The target was a Rieske domain-containing protein from Methanosarcina, possibly just one domain of it.

Target sequence: MVGKMSSEKVPEKGSNPDFEPPWFYAADENSLKEGKLLHVEPGGRNVLLLKTEGEIHAFTNICPHARCPMDRGRLEEFTLTCLCHGRRFDVRTGECLNDSLQLKRYKWKLEGGKIGVKIE

Starting nanobody (VHH): EVQLVESGGGLVQPGGSLRLSCAASGFTFSRSLMHWVRQAPGKGLEWIGRITSDGRTRYAPSLKSLVTISRDNSKNTLYLQMNSLRAEDTATYYCVRTIALSSWEKKFHWGQGTTVTVSS

Predicted complex (target, then binder):
């Protein structure tokens, strides 16, 4: 793996040293509001975080149809629509509702007010 | 300490209306998914509906025309408006907060409940 090296050393400002591989810091819990789409790069991976119906979901930010950024999409309850070509995904499962496609989903957890995402 | 305190219950005649309140403290109410649930005497729990942090509602189909859930984030208060009350609406009414702690674990906080009796 040759990605960007983390420059963390001194616990970062407001630091969260609690995430260790395969868990990576993705975002503060406070930055993720209901209905918002947030592109994050835990461990260098393009991940979309969103919160809908009070639940956080994490999956690839790359649409499996044409690789469009998913964070530009429209979220309606549990359905995320990629706006490039209209592929609709159930965020709870990653299944495409109008094609035989699948979004890669990531495990996430909260620790100390921060969202970690598992990258392996 | 998380606290949820329901109020506004009491005796009401059939056909009447009642508004229940739930005062919340010990957490960021404005970011929380909130539910109303009821339990009639000798019966199981019945989900009434939920409201997202930004005010989007969903109701049990059998109650959709009879109830309205609202919230005032500036007052940390959840409301349940009930109309055209019937004897079968006699129950203890609870407000409930859900928290997803990870992609595999949820936590629930329950109020103590407020009792509504619909009787002639």
């Amino acid at each position: 793996m040759v990605g960007k090296m983390s420059s963390e050393k001194v616990p970062e400002k407001g630091s969260n040293p609690d995430f260790e591989p395969p868990w990576f810091y993705a975002a503060d819990e406070n930055s993720l509001k209901e209905g918002k789409l947030l592109h994050v790069e835990p461990g260098g991976r393009n991940v979309l975080l969103l919160k809908t119906e009070g639940e956080i979901h994490a999956f690839t930010n790359i649409c499996p149809h044409a690789r469009c950024p998913m964070d530009r999409g429209r979220l309606e309850e549990f359905t995320l629509t990629c706006l490039c070509h209209g592929r609709r995904f159930d965020v709870r499962t990653g299944e495409c509702l109008n094609d035989s496609l699948q979004l890669k989903r990531y495990k996430w957890k909260l620790e100390g007010g921060k969202i970690g995402v598992k990258i392996e | 300490e998380v606290q949820l305190v329901e109020s506004g219950g009491g005796l009401v005649q059939p056909g009447g209306s009642l508004r229940l309140s739930c005062a919340a403290s010990g957490f960021t109410f404005s970011r929380s998914l909130m539910h109303w649930v009821r339990q009639a005497p000798g019966k199981g729990l019945e989900w009434i509906g939920r409201i997202t942090s930004d005010g989007r509602t969903r109701y049990a189909p059998s109650l959709k025309s009879l109830v309205t859930i609202s919230r005032d984030n500036s007052k940390n208060t959840l409301y349940l408006q009930m109309n055209s009350l019937r004897a079968e609406d006699t129950a203890t009414y609870y407000c409930v907060r859900t928290i997803a702690l990870s992609s595999w674990e949820k936590k629930f906080h329950w109020g103590q409940g407020t009792t509504v009796t619909v009787s002639s």

The site combined an acidic patch (target Glu34, Glu53 and Glu55) with Gly54, Asn30, Trp23 and a strand running through Trp108, Lys109 and Leu110. The nanobody's CDR3 lay along that strand, CDR2 faced Glu34 and Glu53, and CDR1 reached Asn30. Numbering is sequential along each chain, not by an antibody scheme. All structures and binding effects here were computed, not measured.

## Step 1: S102T

Compared with the starting design, S102T ranked lower for predicted binding. Ser102 in CDR3 had rested against target Lys109, whereas the threonine variant could not be placed on the target with confidence. That left no reliable contacts to explain the cost of one extra methyl group, and serine stayed.

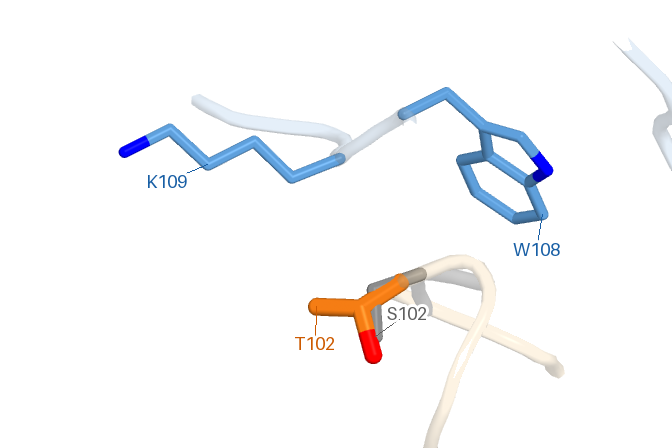
S102T beside target Trp108 and Lys109, with the old side chain gray, the new one orange and target residues blue. These views use one predicted model apiece and draw its polar contacts as dashes; a bond that most other predictions lack is treated as absent in the text.

## Step 2: S102V

Against the starting design, S102V likely tied on modelled binding. Valine kept the contact with target Lys109, but the binder shifted. Its Trp104 picked up target Lys107, its Arg31 lost part of its hold on target Asn30, and its Asp54 moved away from the like charge of target Glu34.

These changes may have cancelled out, and serine was kept. Since valine is about the size of threonine, bulk alone probably did not explain step 1.

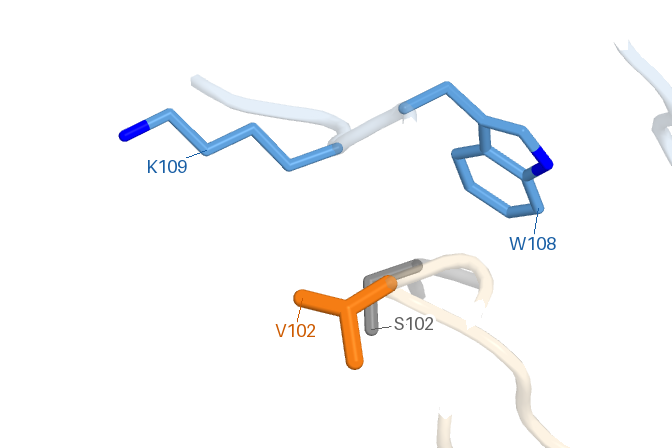
S102V with target Trp108 and Lys109.

## Step 3: L101W

With L101W, predicted binding went down. Leu101 in CDR3 had formed a main-chain hydrogen bond with the backbone of target Leu110, and the variant had no dependable pose. Tryptophan can make the same bond in principle, so its large ring may have disturbed the loop's fit.

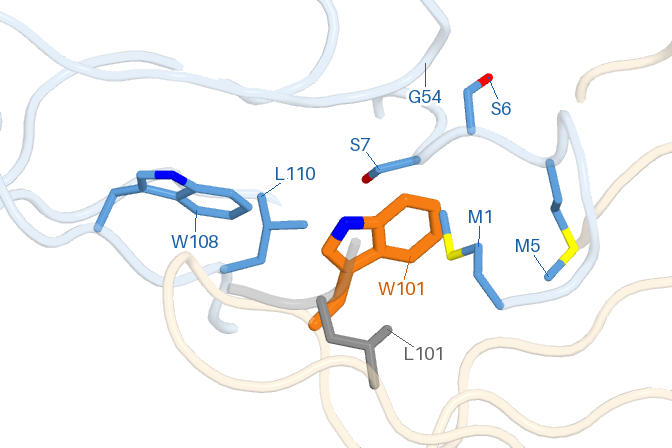
L101W with nearby target residues, including Gly54, Trp108 and Leu110.

## Step 4: W104Y

The computed effect of W104Y on binding was unfavorable. Trp104 in CDR3 had leaned on target Trp23, and with tyrosine the binder's placement became uncertain. A smaller, more polar ring perhaps covered that aromatic surface less well.

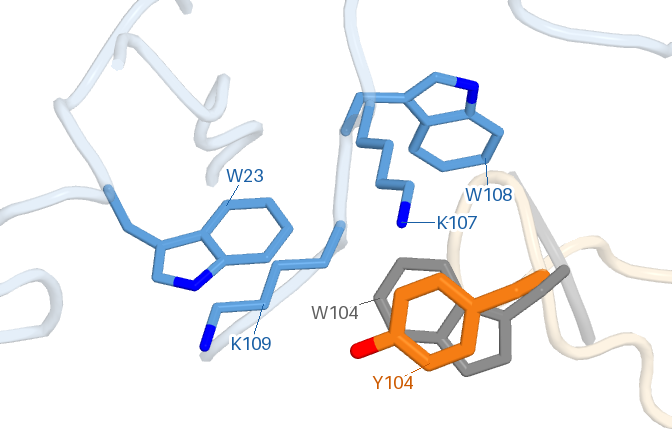
W104Y with target Trp23, Lys107, Trp108 and Lys109.

## Step 5: T52H

Benchmarked against the best design so far, still the original, T52H ranked lower for predicted binding. Thr52 in CDR2 had sat against target Glu53, but histidine gave no convincing complex. Its flat, polar ring may have been a poor shape for that space.

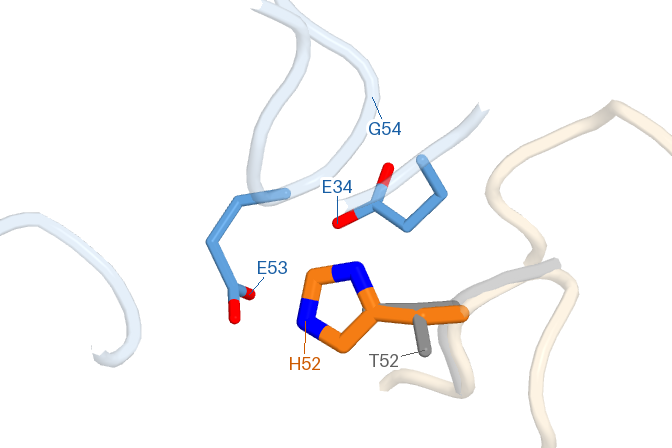
The T52H variant overlaid on the earlier design's pose, with target Glu34, Glu53 and Gly54.

## Step 6: S102W

S102W likely lost on modelled binding. The binder's serine had touched target Lys109, while tryptophan left the pose unresolved. Crowding against the strand was plausible here, although the different results for threonine and valine suggested that more than size mattered.

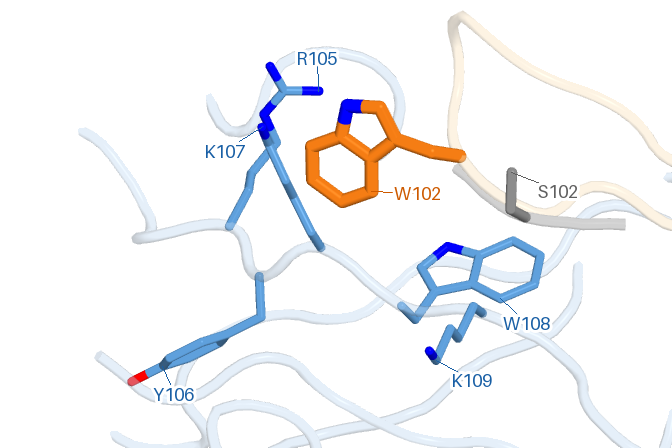
S102W alongside the target stretch from Arg105 to Lys109.

## Step 7: L33G

Expected binding fell with L33G. Leu33 in CDR1 had covered target Glu53 and Gly54, and no trustworthy pose emerged without it. Glycine removes the side chain and loosens the backbone, either of which could have hurt.

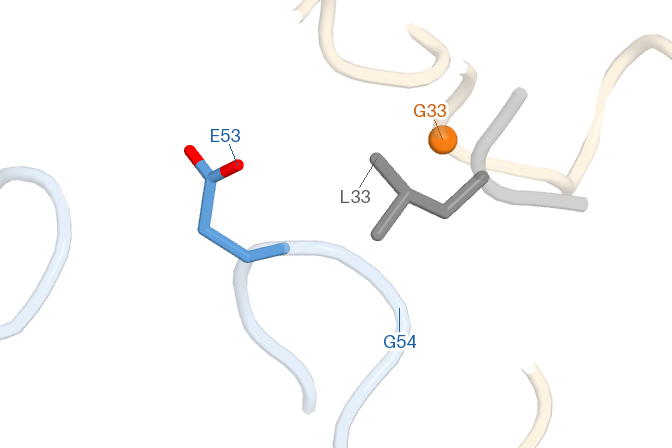
L33G with target Glu53 and Gly54.

## Step 8: K106R

The predicted effect of K106R on binding was essentially neutral. Lys106 in CDR3 had formed a salt bridge with target Glu55, and arginine formed one too. Either positive side chain apparently served, so lysine remained.

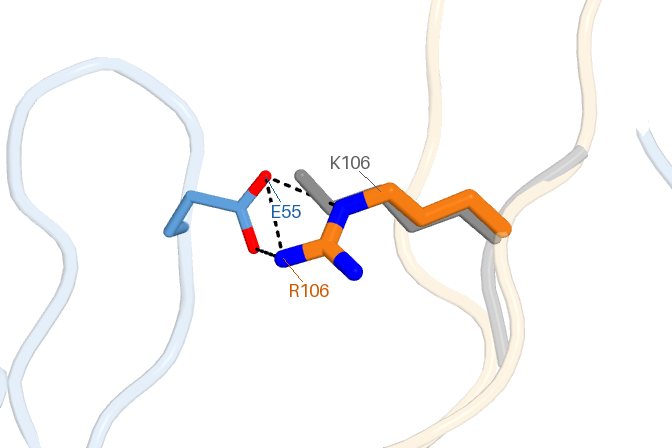
K106R and target Glu55, with the old binder overlaid on the new pose.

## Step 9: S103M

The S103M variant ranked below the starting design for computed binding. Ser103 in CDR3 had nestled against target Trp108 and hydrogen-bonded to its backbone through both main chain and hydroxyl. The methionine variant could not be positioned reliably, probably because a longer side chain without a hydroxyl could not reproduce that close fit.

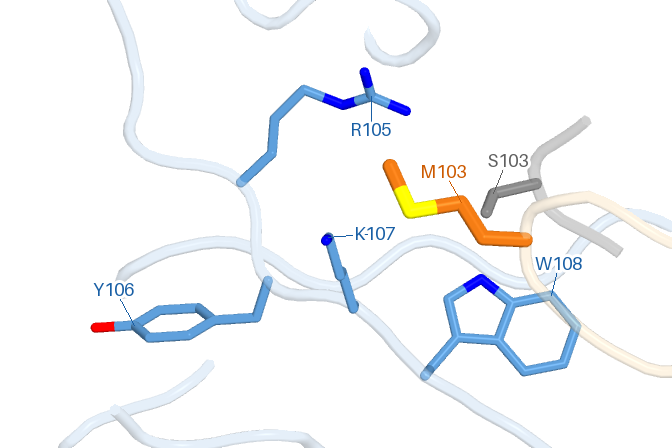
S103M alongside target Arg105, Tyr106, Lys107 and Trp108.

## Step 10: S53F

Against the best design so far, S53F likely lost on predicted binding. Ser53 in CDR2 had only grazed target Glu34, yet phenylalanine left no credible pose. So faint a contact explained little, though a bulky nonpolar ring may have fitted poorly beside the carboxylate.

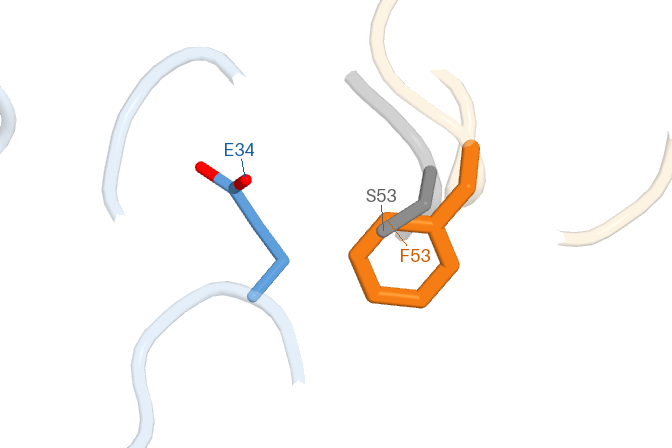
S53F with target Glu34.

## Step 11: R31S

With R31S, modelled binding stayed about where it was. Arg31 in CDR1 had lain against target Asn30 and hydrogen-bonded to it, while its backbone bonded to target Lys51. Serine merely brushed Lys51, which suggested that those contacts contributed little overall. The substitution was not carried forward.

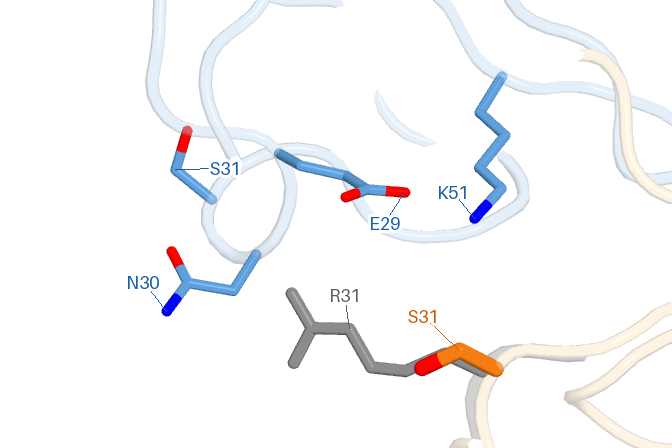
R31S with target Glu29, Asn30, Ser31 and Lys51.

## Step 12: A100F

The computed effect of A100F on binding was favorable. Ala100 in CDR3 had reached only target Trp108, whereas phenylalanine also spread over Gly54 and Glu55. The ring probably filled space that a methyl group had left empty, helped by the absence of a side chain on Gly54. This variant became the best design so far.

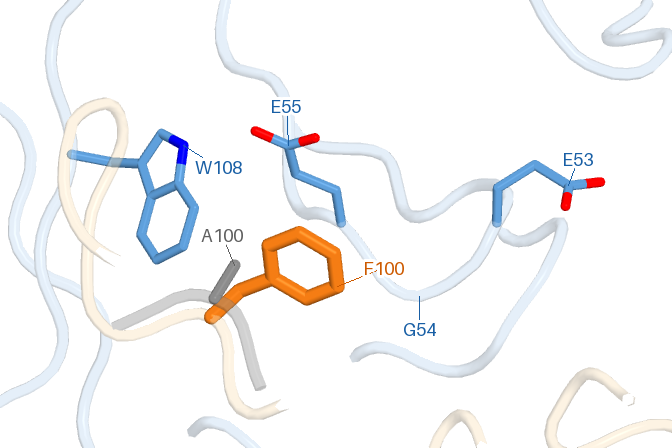
A100F with target Glu53, Gly54, Glu55 and Trp108.

## Step 13: R31Y

Benchmarked against the A100F design, R31Y ranked about equally for predicted binding. In that design, binder Arg31 contacted target Asn30 but sat near the like charge of target Lys33. Tyrosine lay against both and hydrogen-bonded to Lys33, giving up the bond to the Asn30 backbone. The position again looked tolerant, and arginine was retained.

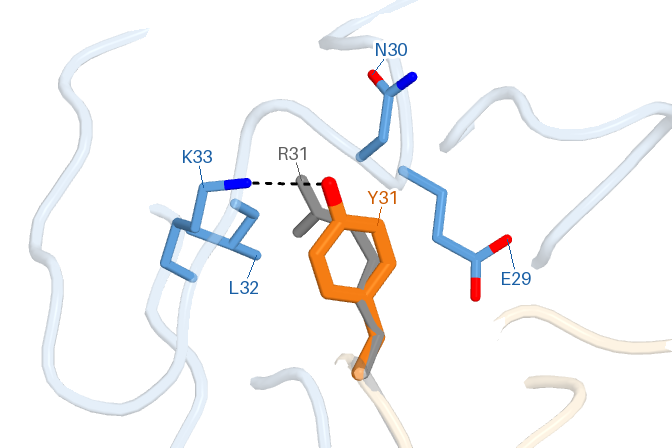
R31Y with target Glu29, Asn30, Leu32 and Lys33.

## Step 14: R56T

R56T likely tied with the best design so far on modelled binding. Arg56 in CDR2 had formed salt bridges with target Glu34 and Glu53, while threonine made no lasting contact. The binder also lost Thr52's contact with Glu53 and Arg31's bond to the backbone of target Asn30.

In exchange, binder Arg58 paired with Glu53, and binder Asp54 was no longer close to Glu34. That compensation may have explained the tie, and Arg56 stayed.

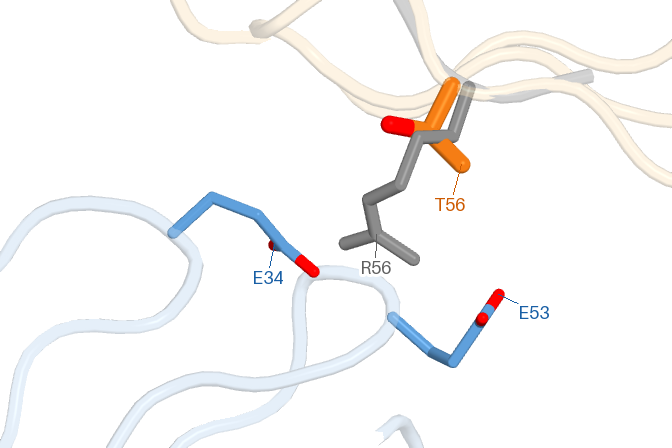
R56T with target Glu34 and Glu53.

## Step 15: T52I

With T52I, predicted binding went up. Binder Thr52 by now touched both target Glu34 and Glu53, and so did isoleucine. Binder Asp54 drew away from Glu34, and binder Arg56 lost its salt bridge with Glu53.

Isoleucine, branched like threonine but nonpolar, may have suited the glutamates' carbon stems better than a hydroxyl or histidine's ring. Less repulsion at Asp54 could also have helped. T52I was carried forward with A100F.

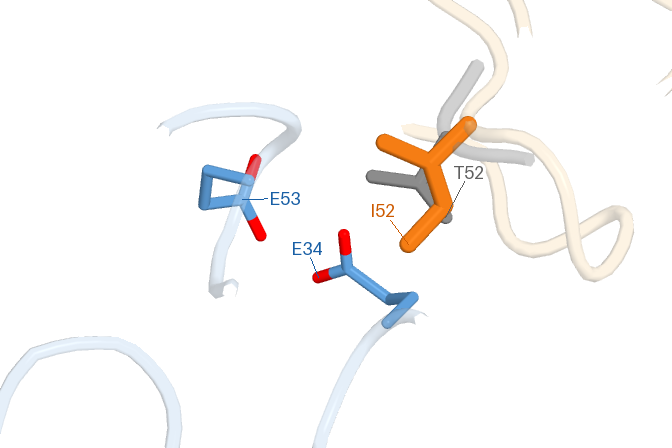
T52I with target Glu34 and Glu53.

## Step 16: F100W

The expected effect of F100W on binding was strongly unfavorable. Tryptophan still met target Glu55 and Trp108 but lost the contact that binder Phe100 had with Gly54. Alanine had also missed Gly54, so a close fit there may have mattered more than sheer size, though one lost contact hardly explained so large a drop. Phenylalanine stayed.

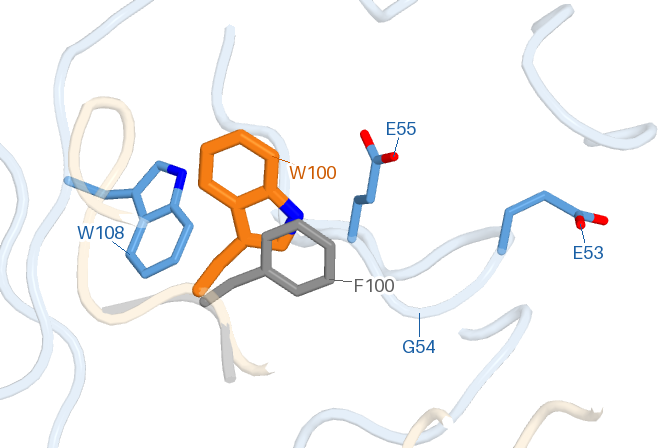
F100W with target Glu53, Gly54, Glu55 and Trp108.

## Step 17: R50L

Compared with the best design so far, R50L ranked higher for predicted binding. Arg50 in CDR2 had formed a salt bridge with target Glu53, and leucine rested against that residue instead. Binder Arg58 left target Glu77 to lie along Glu53 and pair with its charge. Glu53 thus gained a nonpolar neighbor while still having a positive partner, a plausible source of the gain. The substitution was kept.

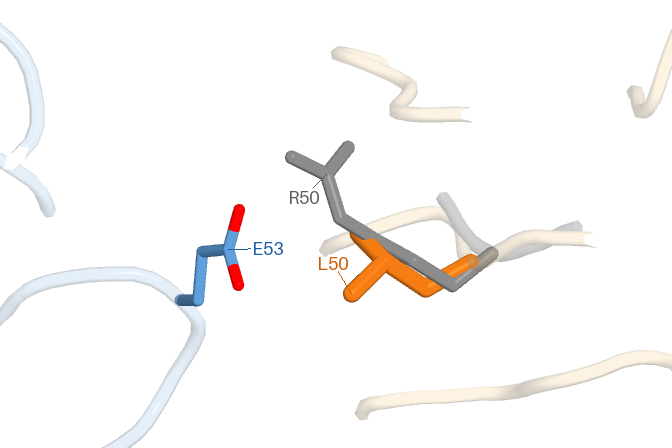
R50L with target Glu53.

## The final design

The best design overall carried R50L, T52I and A100F. It ranked far above the start for predicted binding, with moderate confidence in the modelled interface.

Final sequence: EVQLVESGGGLVQPGGSLRLSCAASGFTFSRSLMHWVRQAPGKGLEWIGLIISDGRTRYAPSLKSLVTISRDNSKNTLYLQMNSLRAEDTATYYCVRTIFLSSWEKKFHWGQGTTVTVSS

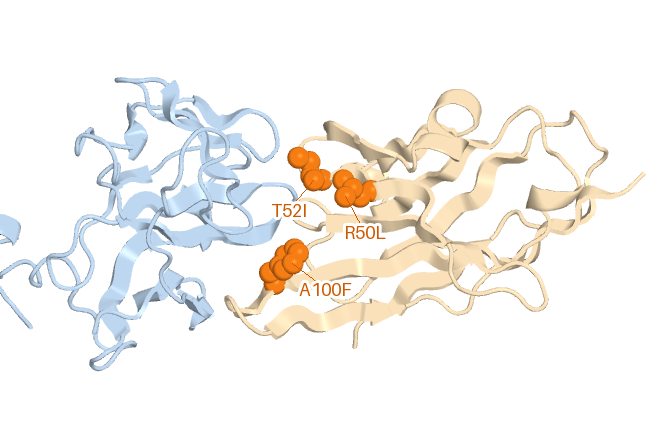
The whole final complex, with the target pale blue, the binder pale orange and the side chains that differ from the start as orange spheres.

## What this target wanted from a binder

The predictions favored a CDR3 fitted closely to the target's Trp108 to Leu110 strand. On the binder, that meant backbone hydrogen bonds from Leu101 and Ser103, a small hydroxyl side chain at 103, and serine or valine at 102. They also favored two particular aromatics: Phe100 over target Gly54, Glu55 and Trp108, and Trp104 against target Trp23 and Lys109.

At the acidic patch, they favored aliphatic side chains at binder positions 50 and 52, with Arg58 supplying a countercharge for target Glu53. Binder position 31 tolerated quite different residues, and the salt bridges from position 56 appeared dispensable.

The predictions argued against tryptophan at binder positions 100, 101 or 102, threonine at 102, methionine at 103, tyrosine at 104, histidine at 52, phenylalanine at 53 and glycine at 33. Overall, they favored nonpolar side chains sized to the local surface, even beside charged target residues.